# Tuning a minibinder against a Fibrobacter conserved domain protein

The target is a conserved domain protein from Fibrobacter, and the sequence here may be just one domain of it. The site is a broad surface made mostly of loops, mixing acidic and polar side chains with exposed aromatics and extending to a helix and proline-containing tail near the C terminus.

Target sequence: MSLQKEKIVARDRDHLRQIVFESIEKYGPNCDLNFIDVSQVTDMYCIFSGPNSVFNGDISGWDVSNVESMNDMFHGSQFNGDISGWNVSKVQDMSYMFQSSAFNGDIGNWNVSNVGNMSCMFLDSQFNRDISRWDVSSVFDMSNMFAHSQFNGDISQWNVSNVKMMIEMFSFSQFTGDISGWNFSKDVCVFDMFYGSLMELKGRPLEWCKNLEEEWQKNHPPVSDDELGDDLPF

The starting minibinder, 77 residues long: MSKELIEIFKKYPDPDRFVVDYFNGHAPDDHPDFFGLPPDEVLSLPSSERNELMQAYIEFAAYVTYYYFKDKYKKRK

Co-folded model of the target and the binder:
């Protein structure tokens, strides 16, 4: 409610999640939550998941500049509001952030240069906005990032040379974009990267996926059952 | 123990999710004390060291899944 004069300071993730829950019960799922001061919160884990997943109001004014983790923040959420102005430059983990969510807002100007984990970020989602400008050079894990998704944007210029995990990245996806310019890291895991995808059905990129998987196997041979009992190769 | 880690990953149907949750302070309440560090000690590590350790265990989970639960990846074919 925009007329509330008193700011409520969220002390941490648990407090914020409870304030959000109580606010939705009191004011409805489309309410304005900008009266909540979130500037001290560093962990946004699951804030709008579960019981809060019905939220679809206004959080555009939240100061998220100190947030370091946004994993699962909108997992399963109906949220589709404006967060284009958020300063996410300290965020290191966006895994599962929009999994199974309705979100399709403009986040193309987000500074994601410190994010290491984007696994499942858009798994089973309708997200299909321009993120071509994202600096993903710090990302380690893109596994399932666009699995079961409608995403078909231009990511041809992404620097993925530090990514180690691309397992199922486009599994069952509609993605048919050009990634021929991608330089993969040595030992990248591309298992089932395009399994069940539209690109696989059209007979594209199976050969280099097989070559990368074979190279990974050469560098990570299985251990015997006896060695498994004592040591693992890692 | 290596065999203990495999049995733990059998218990958690998404071991990558388990590792991510563990290293971000959201381990399940009934978690074992594996990785040699309780969750509270993991969170006390410097951010860069914690992230490197998490990445190592994500890679380990992929290795274990590929060779010892390989139906998980290949059953989609």
């Amino acid at each position: 409610m925009s007329l509330q004069k008193e700011k409520i300071v969220a002390r941490d993730r648990d407090h914020l999640r409870q304030i959000v829950f109580e606010s939705i019960e009191k004011y409805g799922p489309n309410c304005d939550l900008n009266f909540i001061d979130v500037s001290q919160v560093t962990d946004m884990y699951c804030i709008f998941s579960g019981p809060n997943s019905v939220f679809n109001g206004d959080i555009s004014g939240w100061d998220v500049s100190n947030v370091e983790s946004m994993n699962d923040m909108f997992h399963g959420s109906q949220f589709n509001g404006d967060i284009s102005g958020w300063n996410v430059s300290k965020v290191q983990d966006m895994s599962y952030m929009f999994q199974s969510s309705a979100f399709n807002g403009d986040i193309g100007n987000w500074n994601v240069s410190n994010v290491g984990n984007m696994s499942c970020m858009f798994l089973d989602s309708q997200f299909n906005r321009d993120i071509s400008r994202w600096d993903v050079s710090s990302v380690f894990d893109m596994s399932n990032m666009f699995a079961h998704s409608q995403f078909n944007g231009d990511i041809s210029q992404w620097n993925v040379s530090n990514v180690k995990m691309m397992i199922e990245m486009f599994s069952f996806s509609q993605f048919t974009g050009d990634i021929s310019g991608w330089n993969f890291s040595k030992d990248v895991c591309v298992f089932d990267m395009f399994y069940g995808s539209l690109m696989e059905l059209k007979g594209r990129p199976l050969e280099w996926c097989k070559n990368l998987e074979e190279e990974w196997q050469k560098n990570h041979p299985p251990v015997s059952d006896d060695e498994l009992g004592d040591d693992l190769p890692f | 123990m290596s065999k203990e880690l495999i049995e733990i990953f059998k218990k958690y149907p998404d071991p990558d999710r388990f590792v991510v949750d563990y290293f971000n302070g959201h381990a399940p309440d009934d978690h074992p004390d594996f990785f040699g560090l309780p969750p509270d000690e993991v969170l006390s590590l410097p951010s860069s060291e914690r992230n490197e350790l998490m990445q190592a265990y994500i890679e380990f989970a992929a290795y274990v899944t590929y060779y010892y639960f390989k139906d998980k990846y290949k059953k989609r074919k």

All structures and binding outcomes here are computed, with no experiment behind them. Each mutant is made from, and compared with, the best design so far, called the parent.

## Helix 2 and the middle of helix 4

The mutant with R to K at position 17 and K to R at position 77 is predicted to bind the target better. In binder helix 2, K17 keeps the arginine's salt bridge to target D72 and its packing on target Y96, and adds a backbone hydrogen bond with Y96. At the binder's C terminus, residue 77 goes from grazing target Y195 to grazing F172. The new hydrogen bond could explain the gain, but neither mutation is tested alone. Both go into the new parent.

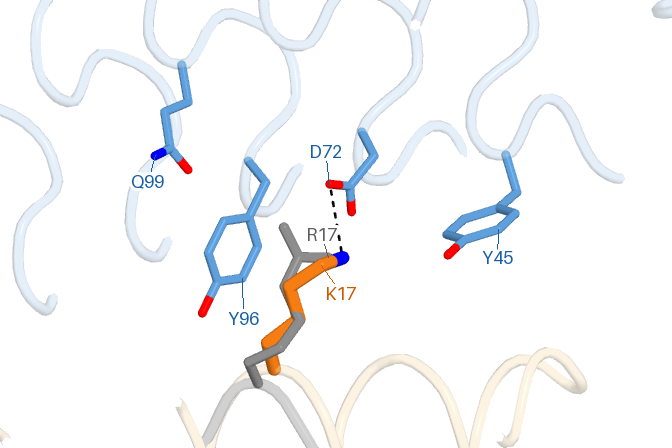
R to K at position 17, with the old side chain gray, the new one orange, and target Y45, D72, Y96 and Q99 blue. Dashes in these pictures mark polar contacts in a single prediction; the discussion ignores those that don't recur across predictions.

If the binder is given E to I at position 59, it is expected to bind worse. This helix 4 residue trades packing on target M165 for packing on target F140. Isoleucine looks reasonable beside a phenyl ring, but further along the helix, binder Y66 and Y67 both lose their packing on target W216, which may outweigh any local benefit. The parent stays.

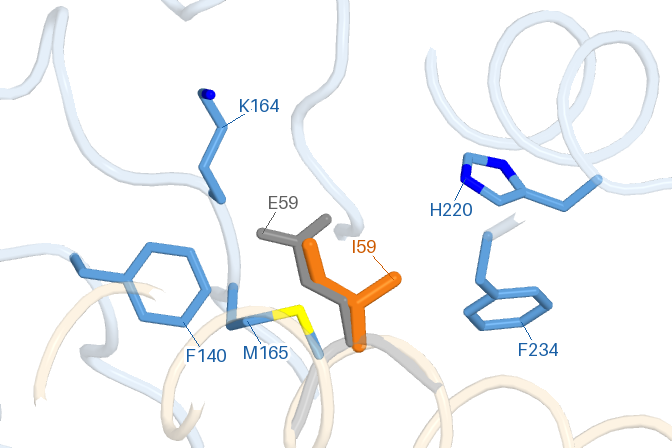
E to I at position 59, near target F140, K164 and M165.

## Helix 4's aromatic residues and the sites around them

With Y to L at position 67, the binder loses a great deal of predicted affinity. The tyrosine lies against target W216, P221 and P222 and hydrogen bonds to the backbone of target H220. Leucine has neither a flat ring nor a hydrogen bonding group. The mutant cannot be placed reliably on the target, so blaming those losses is an inference. Y67 stays.

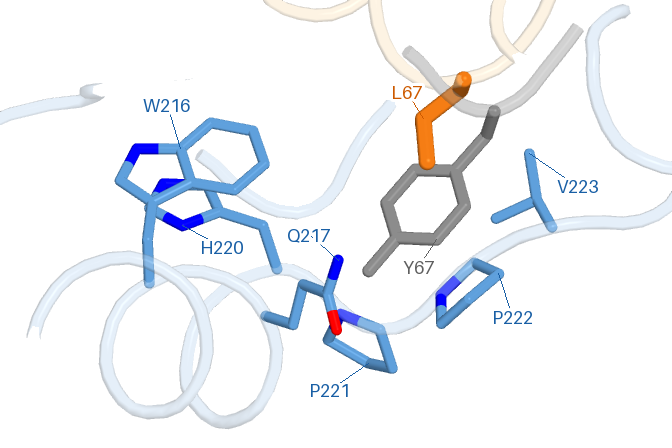
Y to L at position 67, near target W216, H220, P221 and P222.

The mutant combining H to L at position 26, A to W at position 62 and Y to L at position 66 is predicted to bind far worse. In the parent, H26 hydrogen bonds to target D43 and rests on Y45, while A62 sits against target M165. Binder Y66 packs among target F191, E213, W216 and Q217, hydrogen bonding to E213 and Q217. The leucines cannot make those bonds, and tryptophan may be too bulky for the alanine's space. No dependable complex emerges and the causes cannot be separated, so all three are dropped.

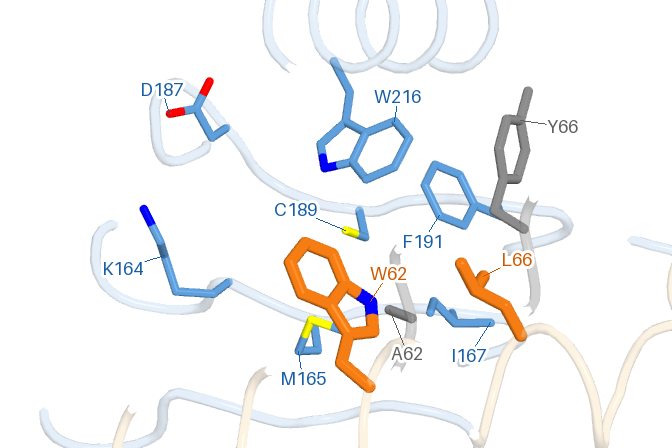
Y to L at position 66 and A to W at position 62, overlaid on the parent's pose near target M165, I167, F191 and W216.

Give the binder V to I at position 20, F to L at position 60 and K to R at position 74, and its predicted binding is about the same. Residue 20 switches from target N71 to Y96, and binder K17 loses its backbone hydrogen bond there. L60 gives up the phenylalanine's packing on target L232 and F234. Meanwhile R74 forms a salt bridge with target D192 and leans on Y195, where the lysine only brushes target E168 and D192. Gains and losses may cancel, and the parent is unchanged.

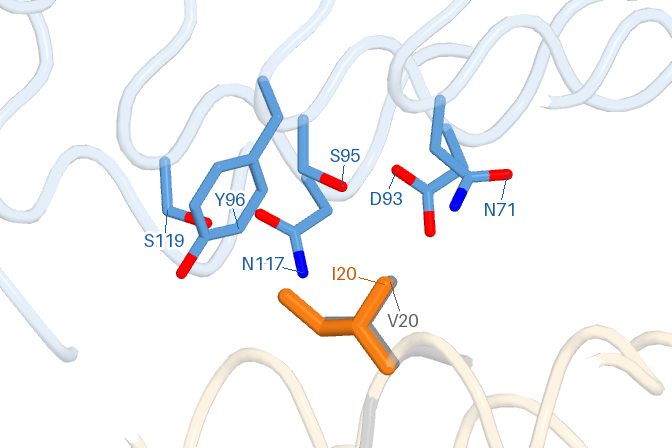
V to I at position 20, near target N71, D93 and Y96.

The mutant with Y to R at position 63 loses predicted affinity. The tyrosine nestles among target W216, H220, P221, P233 and F234 and hydrogen bonds to the backbone of P221 and V223. Arginine keeps part of this and adds a salt bridge to target E227, but loses the V223 hydrogen bond and the packing on P221, P233 and F234. A charge pair is apparently a poor exchange for a ring that fits the tail, and the mutation is dropped.

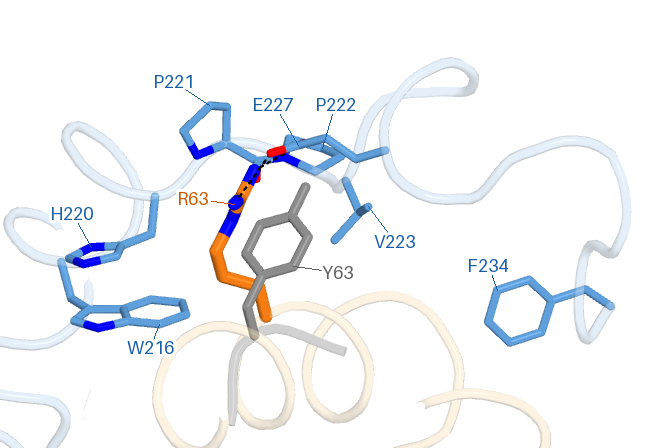
Y to R at position 63, near target W216, H220, V223 and E227.

The mutant with Y to N at position 63 is also predicted to bind worse. Asparagine keeps the hydrogen bonds to the backbone of target P221 and V223 and packs on P222 and V223, but no longer reaches W216, H220 or F234. Together, the two replacements suggest that this position needs aromatic packing as well as hydrogen bonding. Y63 stays.

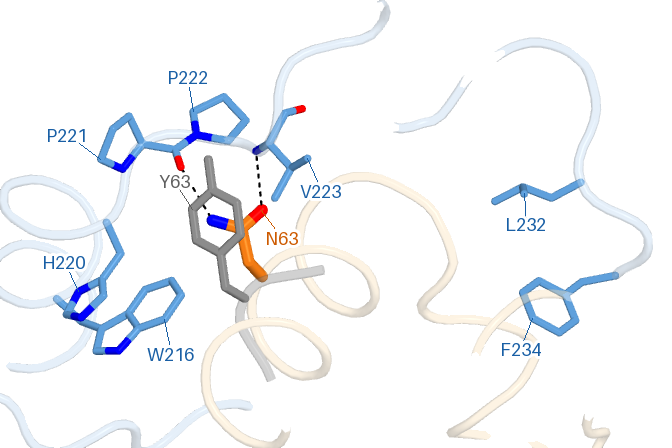
Y to N at position 63, near target W216, P221, P222 and V223.

If the binder gets P to I at position 39 and F to L at position 60, it is expected to bind far worse. Binder P39, in helix 3, has no lasting target contact, while F60 lies on target L232 and F234. The mutant has no trustworthy bound arrangement. Since L60 is tolerated in the earlier triple mutant, losing the proline may disturb the binder's own shape, though that change is not isolated. Neither is kept.

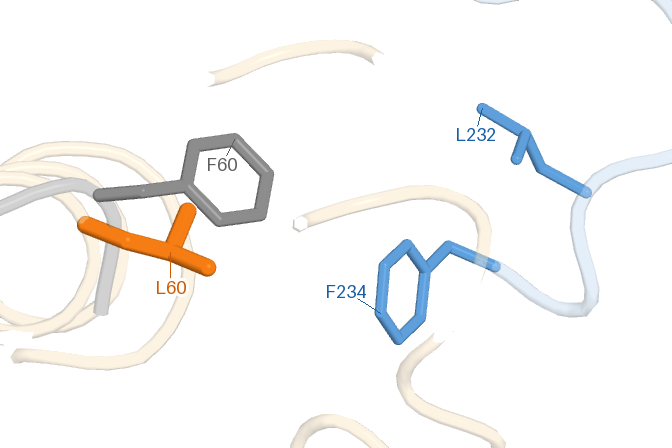
F to L at position 60, near target L232 and F234.

## Helix 2, the end of helix 4 and the binder's termini

With K to I at position 17, the binder's predicted affinity falls sharply. The lysine pairs with target D72, packs on target Y96 and makes a backbone hydrogen bond with it. The mutant yields no reliable complex to inspect. Both arginine and lysine reach the aspartate, so a short, branched, uncharged residue plausibly removes an electrostatic anchor. K17 stays.

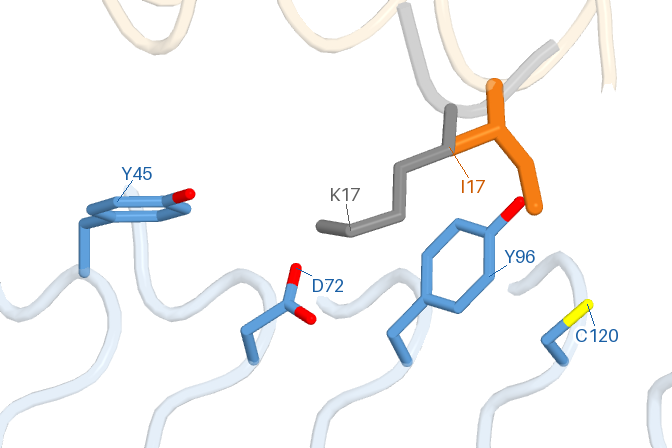
K to I at position 17, overlaid on the parent's pose near target Y45, D72, Y96 and C120.

The mutant with K to P at position 70 is predicted to bind better. Neither residue makes steady contact with the target, and binder F60 and Y63 actually lose their packing on target F234, so the contacts do not explain the gain. Proline may stiffen the loop just after helix 4. This becomes the parent.

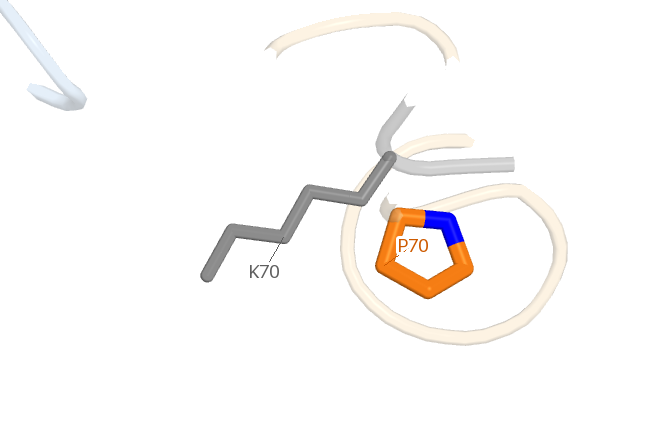
K to P at position 70, with no target residue close enough to draw.

Given A to G at position 62, the binder is expected to bind worse. The alanine's methyl group rests on target M165, which glycine hardly reaches, and binder I58 loses its contact with M165 too. Glycine also tends to destabilize helices, so both packing and rigidity may suffer. A62 stays.

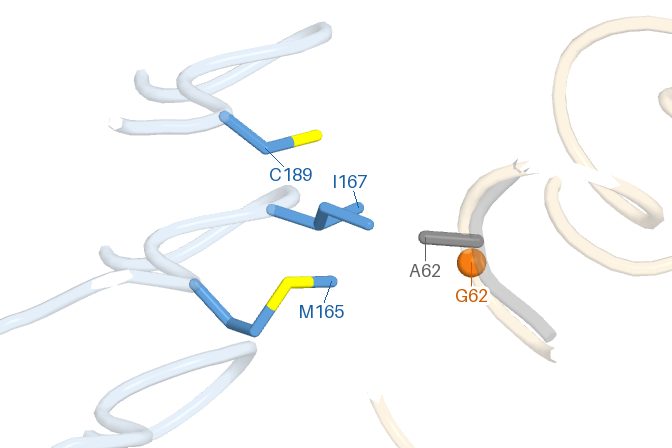
A to G at position 62, near target M165, I167 and C189.

The mutant with S to K at position 2, N to M at position 51 and K to R at position 74 gains predicted affinity. K2 only skims target L228 and G229, where the serine has no steady contact. M51 replaces a hydrogen bond to target Q92 with packing across Q92, G116 and F140, a surface that should suit a flexible, nonpolar chain. Unlike the parent's lysine, R74 engages the target, through a salt bridge to D192, packing on Y195 and a backbone hydrogen bond with E168. Binder N24 also picks up a hydrogen bond to target N71. No one mutation can be credited, and all three carry forward.

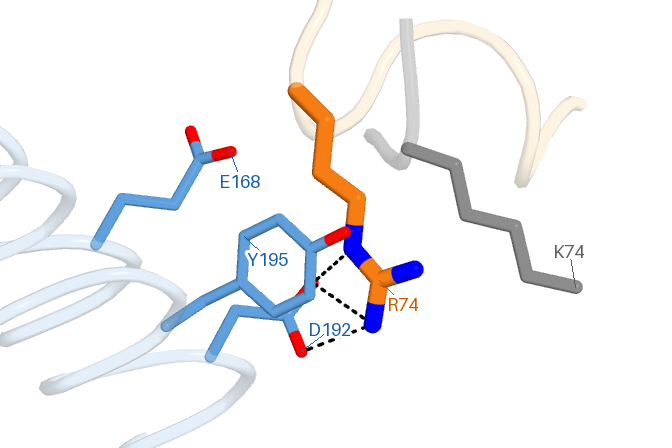
K to R at position 74, near target E168, D192 and Y195.

## Around target F140 and along helix 4

The mutant with V to S at position 20, M to Q at position 54 and I to S at position 58 is predicted to bind worse. S20 trades packing on target N71 for hydrogen bonds to D93 and S95. Q54 loses the methionine's packing on target N117 and F140, and S58 touches target M165 instead of F140. The new polar contacts seem not to repay the loss of nonpolar cover on that ring. The parent stays.

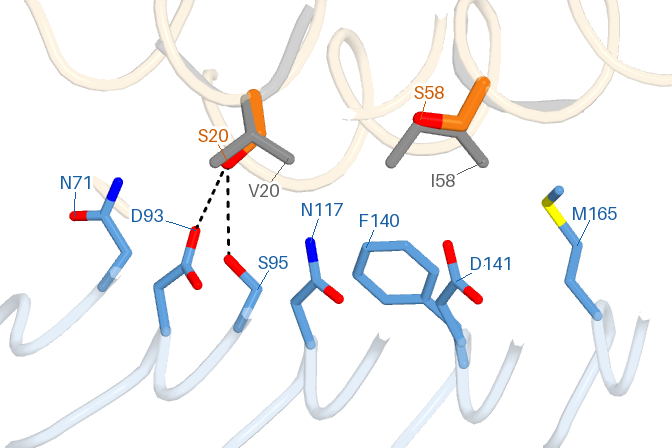
V to S at position 20 and I to S at position 58, near target N71, D93, S95, F140 and M165.

If the binder is given Q to N at position 55 and R to E at position 77, it is expected to bind about as well. Residue 55 still packs on target F140 and residue 77 on target H148, despite the shorter amide and the reversed charge. Binder R76 gains a hydrogen bond to target N144, while binder N24 loses those to target S69 and N71. Both mutated positions look tolerant, but neither change is adopted.

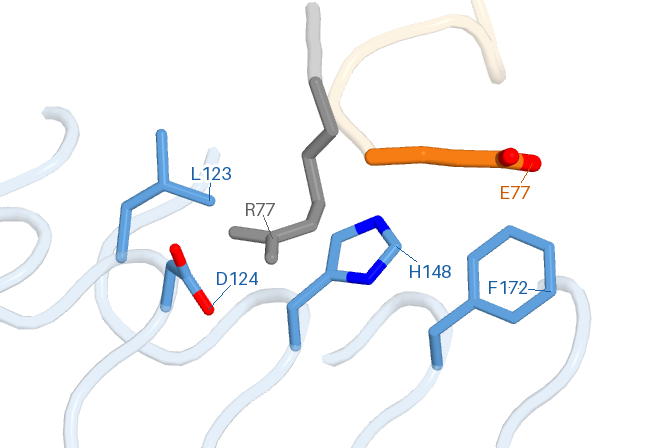
R to E at position 77, near target D124, H148 and F172.

The mutant with Y to N at position 67 loses predicted affinity. Asparagine retains the hydrogen bond to the backbone of target H220 and the contact with P222, but gives up W216 and P221. The drop is milder than with leucine, although the parents differ, which suggests that the hydrogen bond and the ring each contribute. Y67 again stays.

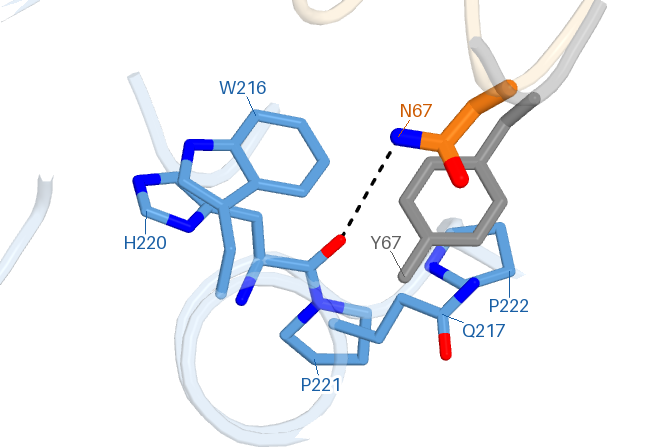
Y to N at position 67, near target W216, H220, P221 and P222.

The mutant with only M to Q at position 54 is predicted to bind far worse. Glutamine hydrogen bonds to target N117 and D141 in place of the methionine's packing on N117 and F140. The binder shifts on the target, and its K17 loses the salt bridge to target D72 and the packing on Y96. Methionine may help hold the binder in register. The same mutation costs less alongside S20 and S58, so the damage appears to depend on context. It is not kept.

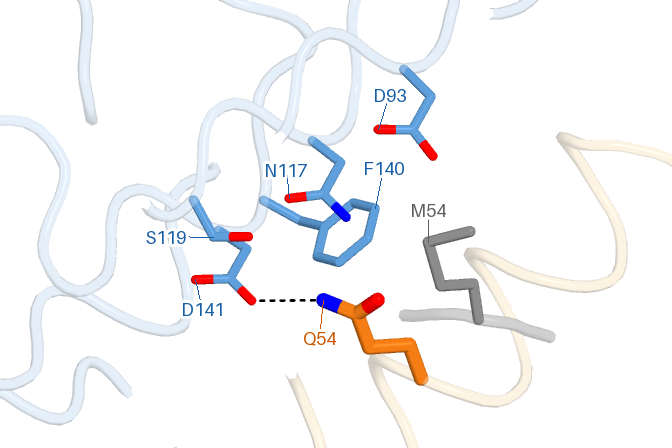
M to Q at position 54, near target N117, F140 and D141.

## The whole interface

The best design carries S to K at position 2, R to K at position 17, N to M at position 51, K to P at position 70, and K to R at positions 74 and 77. It is predicted to bind far better than the starting design, and its interface is modelled with confidence.

Its sequence: MKKELIEIFKKYPDPDKFVVDYFNGHAPDDHPDFFGLPPDEVLSLPSSERMELMQAYIEFAAYVTYYYFPDKYRKRR

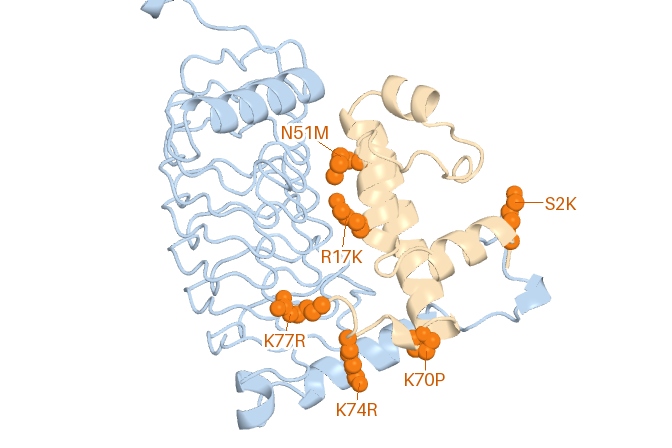
The final complex, with the target pale blue, the binder pale orange and the side chains that differ from the start as orange spheres.

The predictions favor a helix 4 that offers tyrosines to the target's C-terminal helix and tail. Binder Y63 and Y67 combine ring packing around target W216 with hydrogen bonds to exposed backbone. Binder Y66 also packs and hydrogen bonds nearby, though it is never tested alone. Earlier in the helix, the favored arrangement is nonpolar cover for target F140, most clearly from binder M54 with M51 and I58 beside it, plus an alanine at position 62 against target M165.

On helix 2, the predictions favor a long, positive side chain at position 17 to meet target D72 and Y96. After helix 4 they favor proline at position 70 and, less certainly, arginine at position 74 facing target D192. They disfavor removing the rings at 63 and 67, neutralizing 17, placing isoleucine at 59 or glycine at 62, and exchanging the packing on target F140 for hydrogen bonds.